# Swapping nanobody residues against a DUF3630 protein

The target was a DUF3630 family protein from Gammaproteobacteria.

Target sequence: MNRIRNLTGNIHTAANGQKTYDVFYASSGLIPVIGRLLQQQFGFSPQSTPAIGLDEIVIEIEKDGIKLSLGWDIWSGAYVLSFCEEGSQWVAHIAQFLDDEFSKSIYQQYVST

Starting nanobody, numbered sequentially: QVQLVESGGGSVQAGGSLRLSCAASGSTIGDRTMAWFRQAPGKGREGVAVIDFYSVYADAVKGRFTISQDNAKNTLYLQMNSLKPEDTAMYYCAAARGFLDLPLLFDKDAYDYWGQGTQVTVSS

Modelled complex:
């Protein structure tokens, strides 16, 4: 049976003690997709110029004083990370929304090899 | 089919400013990676600035050029300040079919739609 990769979201507690939503097998092109979706659906806006390295992107996004990290790296895939408890509640809500959204075939183009 | 039409080019003295526009039709610019490229005489086409959810600039233009978009007007802009003779080139608007991965942002072959270009000439 051929192995099929799909965008696979997982919510867990990160090293800072707050929630992160990680999307396995995501290419870096998924980051602007997530950014647009969170902006349109929830009102999160980019705060600063992204930090871009060889194998990573990190963008701070914000809504009403709540900051989240929207990022990608070659090891983790895409992620949405919180820095506080209110942000962690948002990450849980975002995870439910994105899990439903990424079941659509139009996002398959963002699965990395 | 996406159509891209650039305007705003012209001649200016070194240190001057210009603002380029790229009017898009046939598709929404907010759903894809958009970019400005340029080609100087005798040189290859090179990336200048890229925008999707965030903006990325070539080292030669950082701090002097600003890429932006107005989704309501479906128009991409390039504000060019502190212009130098080395900025003299034909400037092209480009659009991808979707959002591009990081290594492709400045790769001209990753962009599917191109305008005809607008000439920028910076005299010393």
């Amino acid at each position: 049976m051929n192995r099929i990769r799909n965008l696979t979201g997982n919510i867990h507690t990160a090293a800072n003690g707050q929630k992160t939503y990680d999307v396995f097998y995501a290419s870096s092109g998924l980051i602007p997709v997530i950014g647009r979706l969170l902006q349109q659906q929830f009102g999160f806006s980019p705060q600063s110029t992204p930090a871009i390295g060889l194998d990573e992107i990190v963008i701070e996004i914000e809504k009403d004083g709540i900051k989240l990290s929207l990022g990608w790296d070659i090891w983790s895939g895409a992620y949405v990370l919180s820095f506080c408890e209110e942000g962690s509640q948002w990450v849980a809500h975002i995870a439910q929304f994105l899990d439903d959204e990424f079941s659509k075939s139009i996002y398959q183009q963002y699965v990395s090899t | 089919q996406v159509q891209l039409v650039e305007s705003g080019g012209g001649s200016v003295q070194a240190g001057g400013s210009l603002r380029l526009s790229c009017a898009a039709s046939g598709s929404t610019i907010g759903d894809r990676t958009m970019a400005w490229f340029r080609q100087a005489p005798g040189k290859g086409r090179e990336g200048v600035a890229v925008i999707d959810f965030y903006s990325v600039y070539a080292d030669a233009v950082k701090g002097r050029f600003t890429i932006s978009q107005d989704n309501a007007k479906n128009t991409l802009y390039l504000q060019m300040n502190s212009l130098k003779p080395e900025d003299t080139a034909m400037y092209y608007c480009a659009a991808a079919r979707g959002f591009l991965d990081l290594p492709l942002l400045f790769d001209k072959d990753a962009y599917d739609y191109w305008g005809q270009g607008t000439q920028v000439t910076v005299s010393s």

All structures and binding effects described here were predicted by computation, not measured in a laboratory.

## F53→K

In the F53→K variant, the binder's predicted hold on the target was far weaker. In CDR2, F53 had nestled against target P32, G35, R36, P46, I59 and I61. Lysine left no reliable bound arrangement, probably because this largely nonpolar pocket accommodates charge poorly.

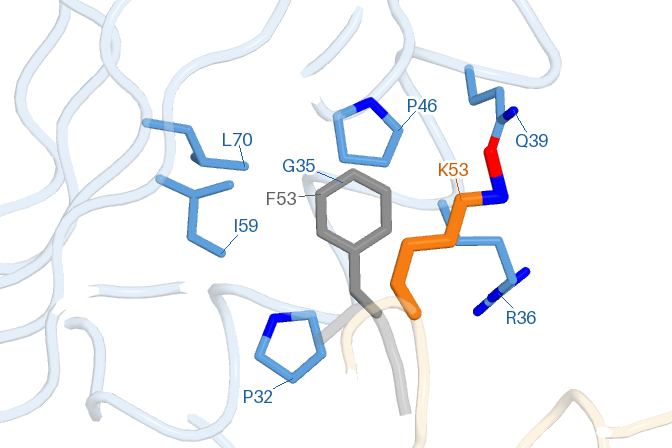
F53→K near target P32, R36 and I59, with the old side chain gray, the new one orange and target residues blue. Throughout, dashed lines are the polar contacts of just the one model drawn; only those that persist from model to model count as bonds in the text.

## G98→L

Predicted binding after G98→L was about the same. In CDR3, glycine had grazed target Y110, whereas leucine rested against Q109 and Y110. The added contact brought no clear benefit, so the starting design stayed.

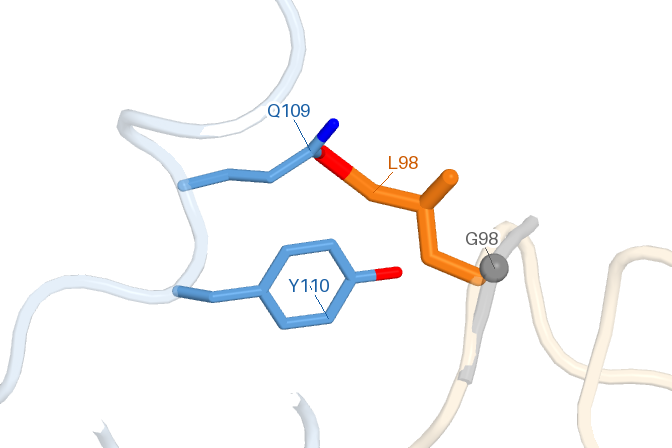
G98→L beside target Q109 and Y110.

## D52→Y + F53→L

With D52→Y + F53→L, modelled binding deteriorated sharply from the starting design. Binder D52 had touched target P32 and made a backbone hydrogen bond to R36. The variant could not be placed confidently; tyrosine may have crowded the site, or leucine underfilled the neighbouring pocket.

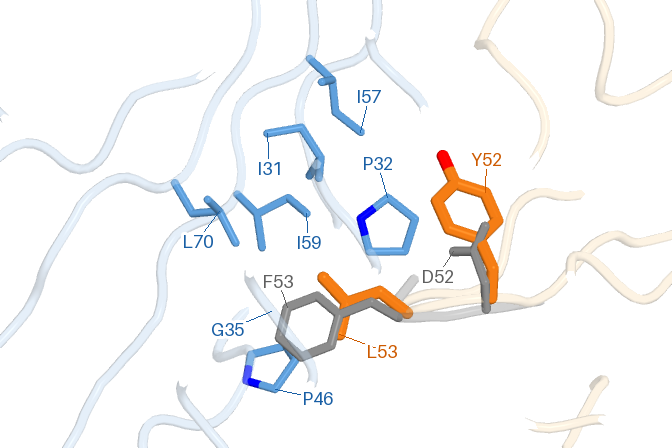
D52→Y + F53→L near target P32, P46 and I59.

## F99→I + L102→I

For F99→I + L102→I, the computed verdict was far worse. Binder position 99 still met target P32 and V33 but lost its backbone hydrogen bond to Y110, while 102 lost its packing against target S28. New contacts, including a salt bridge from binder D52 to target R36, did not compensate. Isoleucine's branching near the backbone may suit this loop poorly.

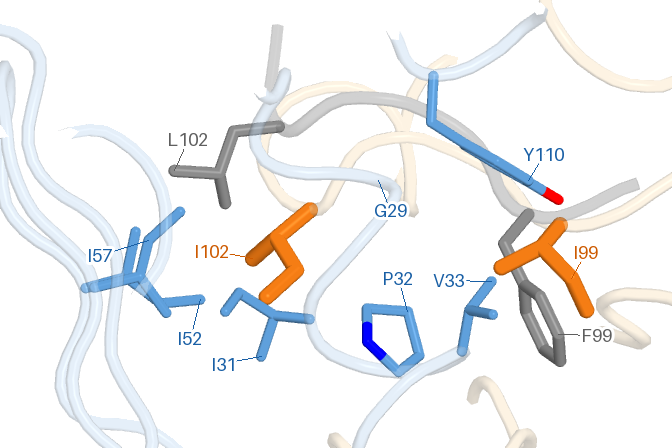
F99→I + L102→I near target P32, I57 and Y110.

## D101→N + L102→R

Against the starting design, D101→N + L102→R was predicted to lose heavily. Binder D101 had hydrogen-bonded to target S27 and the G29 backbone, and L102 had lain against target I52 and I57. No dependable complex emerged, perhaps because arginine brought charge to that greasy patch.

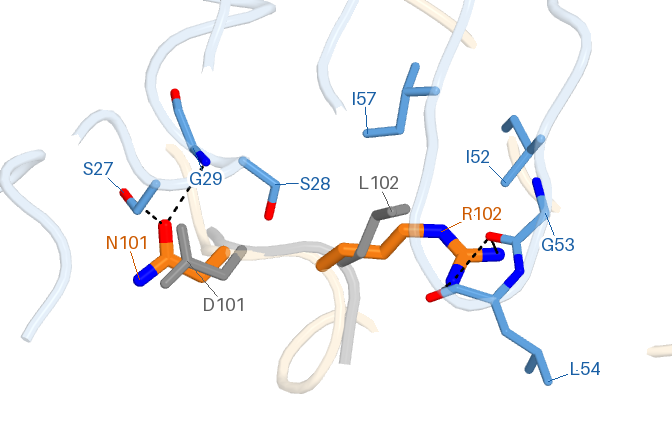
D101→N + L102→R near target S27, G29 and I57.

## Y54→F + F99→I

Y54→F + F99→I was a predicted impairment. Without its hydroxyl, binder residue 54 traded target I52 for P32, and I99 again lacked the backbone hydrogen bond to target Y110. Binder L102 also lost target I57. Either swap could have been responsible.

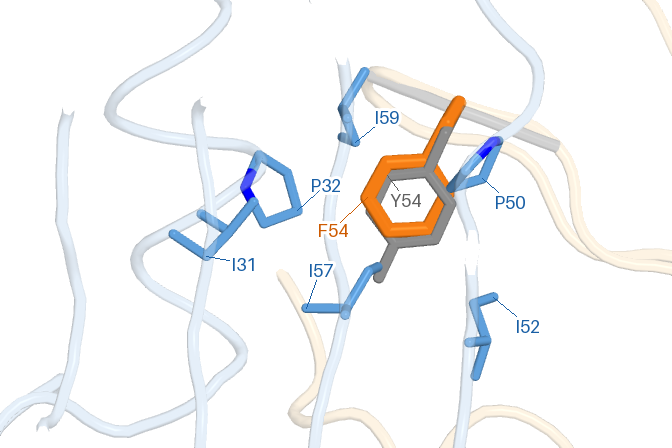
Y54→F among target P32, P50, I57 and I59.

## F53→Y + L102→F

In the F53→Y + L102→F variant, the predicted hold was stronger, and both swaps were carried forward. Binder Y53 kept the same pocket partners. F102 retained target S28, I52 and I57 while reaching D55, E56 and W72, and binder D101 gained a hydrogen bond to the target's S28 backbone. The broader ring at 102 plausibly helped, although neither swap was tested alone.

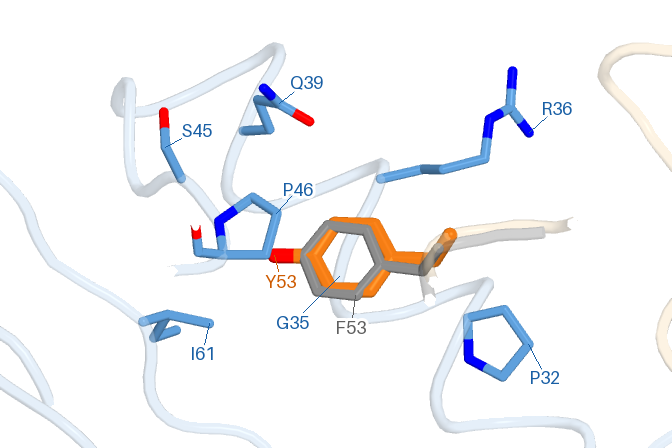
F53→Y among target P32, R36, P46 and I61.

## G30→S + F102→L

Computed binding after G30→S + F102→L was weaker than in the new best design. In CDR1, serine preserved the backbone hydrogen bond to target R36, but leucine at 102 gave up target D55 and E56. This again suggested that the ring was useful, without clearing serine of blame.

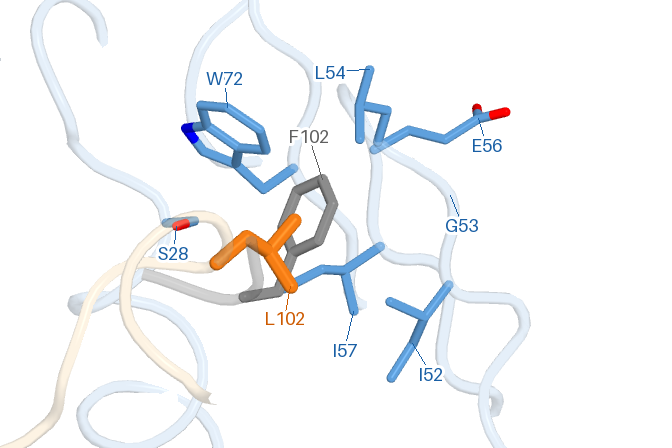
F102→L near target I52, E56, I57 and W72.

## D52→R + G98→L

With D52→R + G98→L, predicted binding deteriorated greatly relative to the best design so far, leaving no trustworthy placement. Since L98 had been tolerated earlier, suspicion fell on arginine, a long, positive replacement for an aspartate that sat against target P32, near R36.

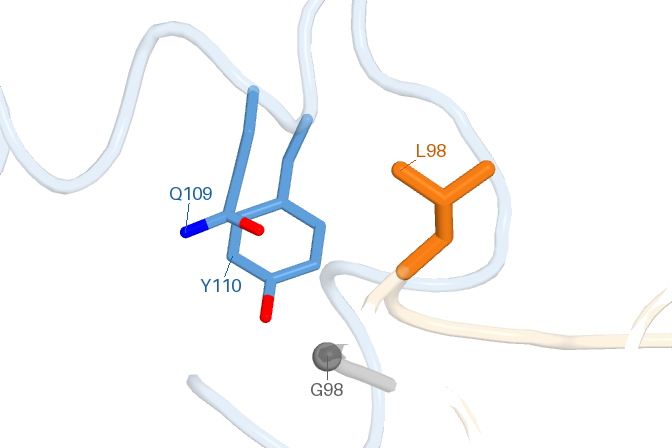
G98→L beside target Q109 and Y110, overlaid on the earlier design's pose.

## D101→E

For D101→E, the computed call was worse. Aspartate had hydrogen-bonded to target S27 and the backbone of S28 and G29; glutamate merely leaned on S27. The charge was unchanged, so the extra methylene probably carried the carboxylate past its partners.

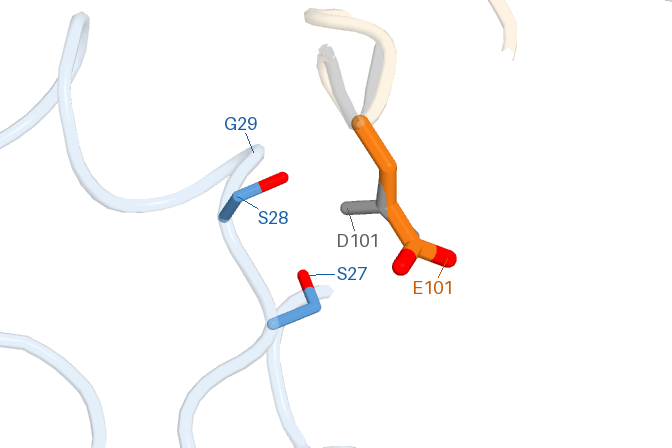
D101→E beside target S27, S28 and G29.

## Y54→K + D101→R

Against the best design so far, Y54→K + D101→R lost badly on predicted binding. Binder Y54 had covered target P50, I57 and I59, an unpromising surface for lysine, and arginine could not accept hydrogen bonds as D101's side chain had. Without a credible complex, both explanations remained inferences.

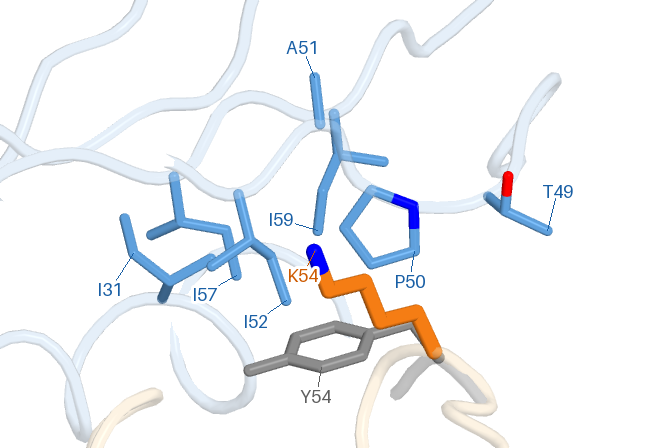
Y54→K near target P50, I57 and I59, overlaid on the earlier design's pose.

## V56→I + D101→E

V56→I + D101→E was a large predicted impairment. Binder I56 pressed against target P50 and I52, which valine had only brushed, while E101 again lacked aspartate's hydrogen bonds. The pair fared worse than D101→E alone, suggesting that isoleucine added a cost despite its closer contact.

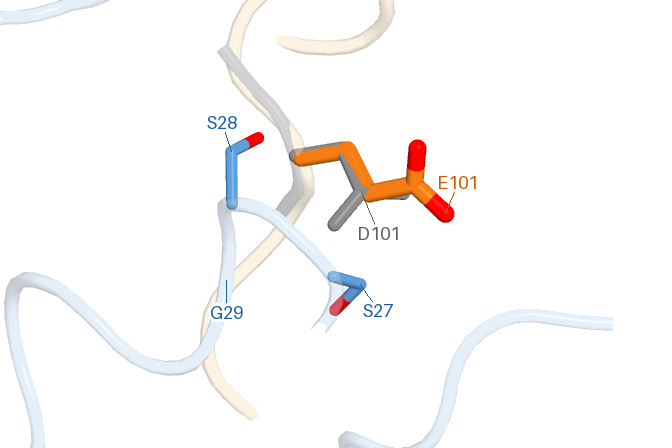
D101→E alongside target S27, S28 and G29.

## D52→S

In the D52→S variant, the modelled hold was stronger, and serine was kept. It touched target P32 as aspartate had, and binder Y54 now reached P32 too. A small, neutral side chain may have let CDR2 settle more comfortably around that proline.

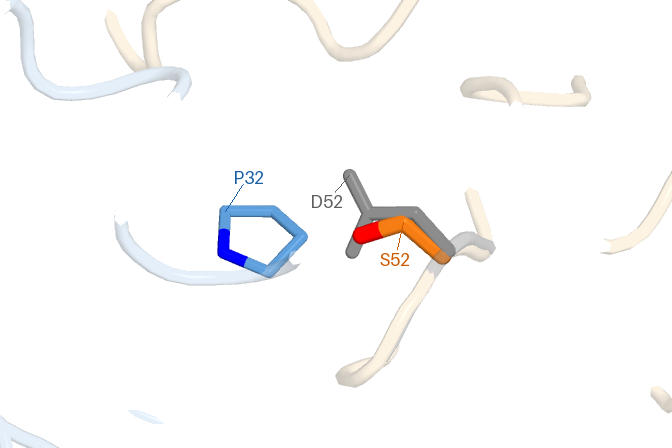
D52→S beside target P32.

## Y53→F + F102→D

Predicted binding after Y53→F + F102→D was far weaker. Binder F53 kept its pocket and added target L70, but D102 retained only the backbone hydrogen bond to target S28. Aspartate was the likelier culprit, since it removed the ring's packing and put negative charge near target D55 and E56.

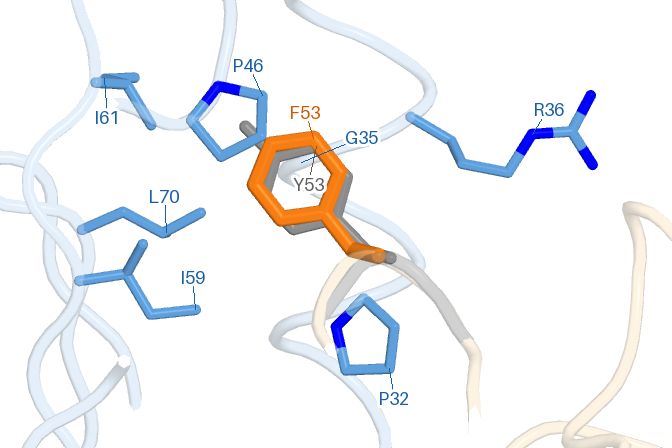
Y53→F among target P32, I59, I61 and L70.

## S52→T + S55→G

With S52→T + S55→G, computed binding deteriorated steeply. Binder T52 scarcely reached target P32, Y54 lost its packing there, and G55 gave up serine's faint contact with target P50. Threonine's added methyl or glycine's flexibility may have unsettled CDR2.

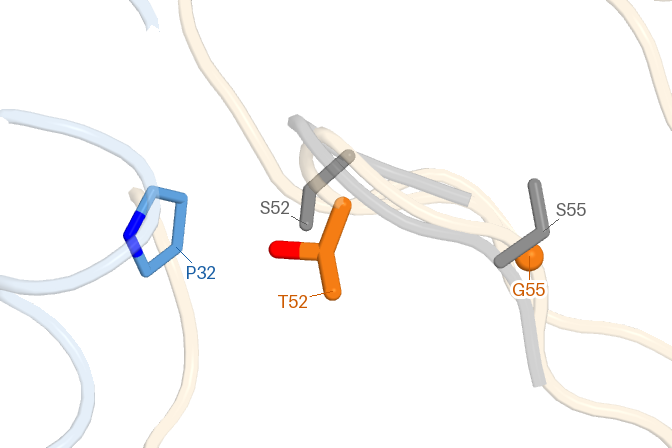
S52→T + S55→G with target P32.

## Y53→Q + G98→I

For Y53→Q + G98→I, the prediction was far worse, with no convincing bound structure. Polar glutamine probably replaced the ring poorly against target P32, I59 and I61, though isoleucine near target Q109 and Y110 could also have contributed.

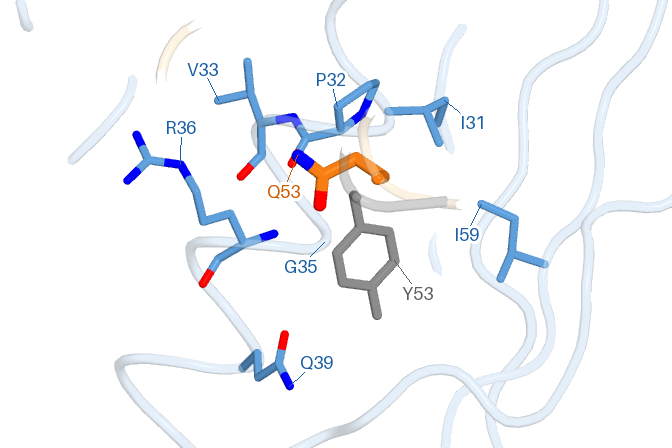
Y53→Q near target P32, R36 and I59, overlaid on the earlier design's pose.

## Y53→F + G98→L

Against the best design so far, Y53→F + G98→L was predicted to win, and both swaps were kept. Binder F53 added target Q39 and L70, while L98 settled against target Q109 and Y110. Phenylalanine may have sat deeper without the hydroxyl. Leucine alone had made no clear difference in the starting design, but its share here was unresolved.

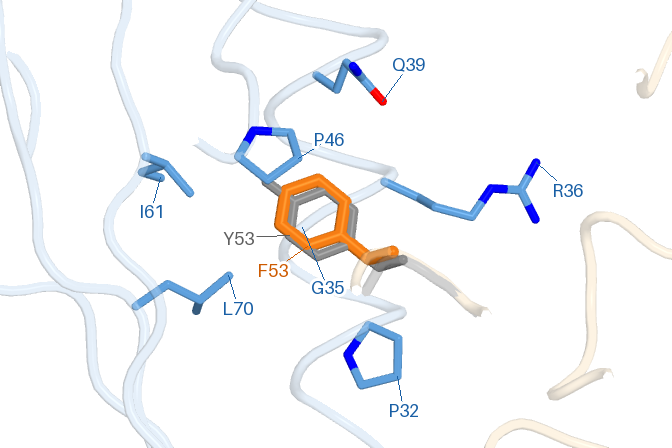
Y53→F among target P32, Q39, I61 and L70.

## S55→T

S55→T was a predicted wash, so serine stayed. Serine had skimmed target P50, and threonine only skimmed T49 and P50, consistent with a peripheral position. Binder S52 and F53 lost some packing without an evident penalty.

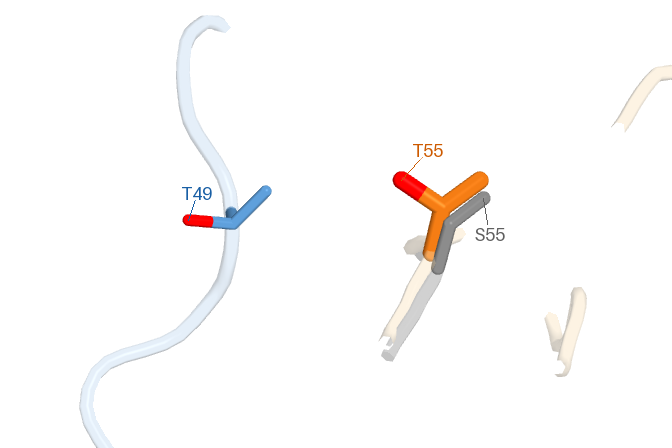
S55→T beside target T49.

## F99→L + L100→R

In the F99→L + L100→R variant, the predicted hold was far weaker. Binder F99 had spanned target P32, V33, R36 and Y110, whereas L100 had hardly met target G29. No reliable complex remained to show whether the lost ring or the added charge mattered more.

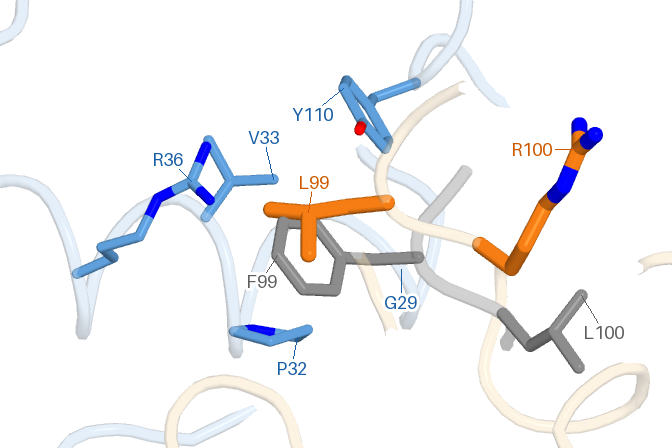
F99→L + L100→R near target G29, P32, V33 and Y110.

## The overall best design

The best design carried D52→S + G98→L + L102→F, with position 53 back at phenylalanine. It was predicted to bind far better than the start, through a confidently modelled interface.

Final sequence: QVQLVESGGGSVQAGGSLRLSCAASGSTIGDRTMAWFRQAPGKGREGVAVISFYSVYADAVKGRFTISQDNAKNTLYLQMNSLKPEDTAMYYCAAARLFLDFPLLFDKDAYDYWGQGTQVTVSS

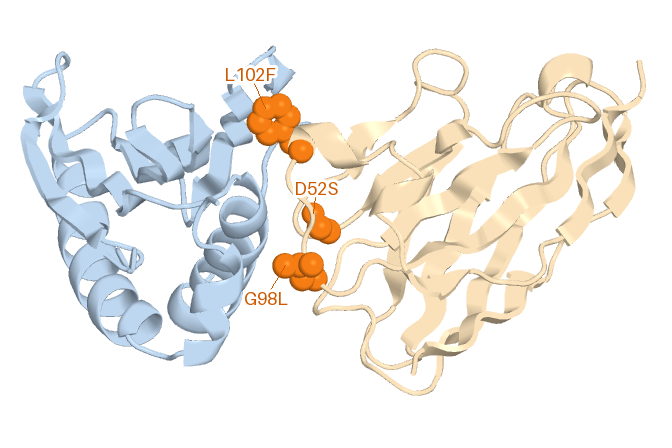
The final complex, with the target pale blue, the binder pale orange and side chains that differ from the start as orange spheres.

## What this target wants from a binder

The predictions favored aromatic side chains on the target's largely nonpolar surfaces. Binder F53 filled the pocket between target P32, I59, I61 and L70, and binder Y54 covered target P50 and I57. In CDR3, F99 bridged target V33 and Y110, while F102 spread across target I52, I57 and W72.

Around those rings, they favored a small, neutral serine at binder position 52 and a short aspartate at 101 to hydrogen-bond with target S27, S28 and G29. Target R36 was held by a backbone hydrogen bond from binder G30 and a salt bridge from binder D31. Leucine fitted at binder position 98, though its own benefit was unproven.

The predictions disfavored lysine at binder position 53 and glutamate at 101. Paired swaps also argued, less directly, against charge at 54 or 102, bulk at 52 or 56, and losing the ring at 99. Added contact alone did not guarantee better predicted binding.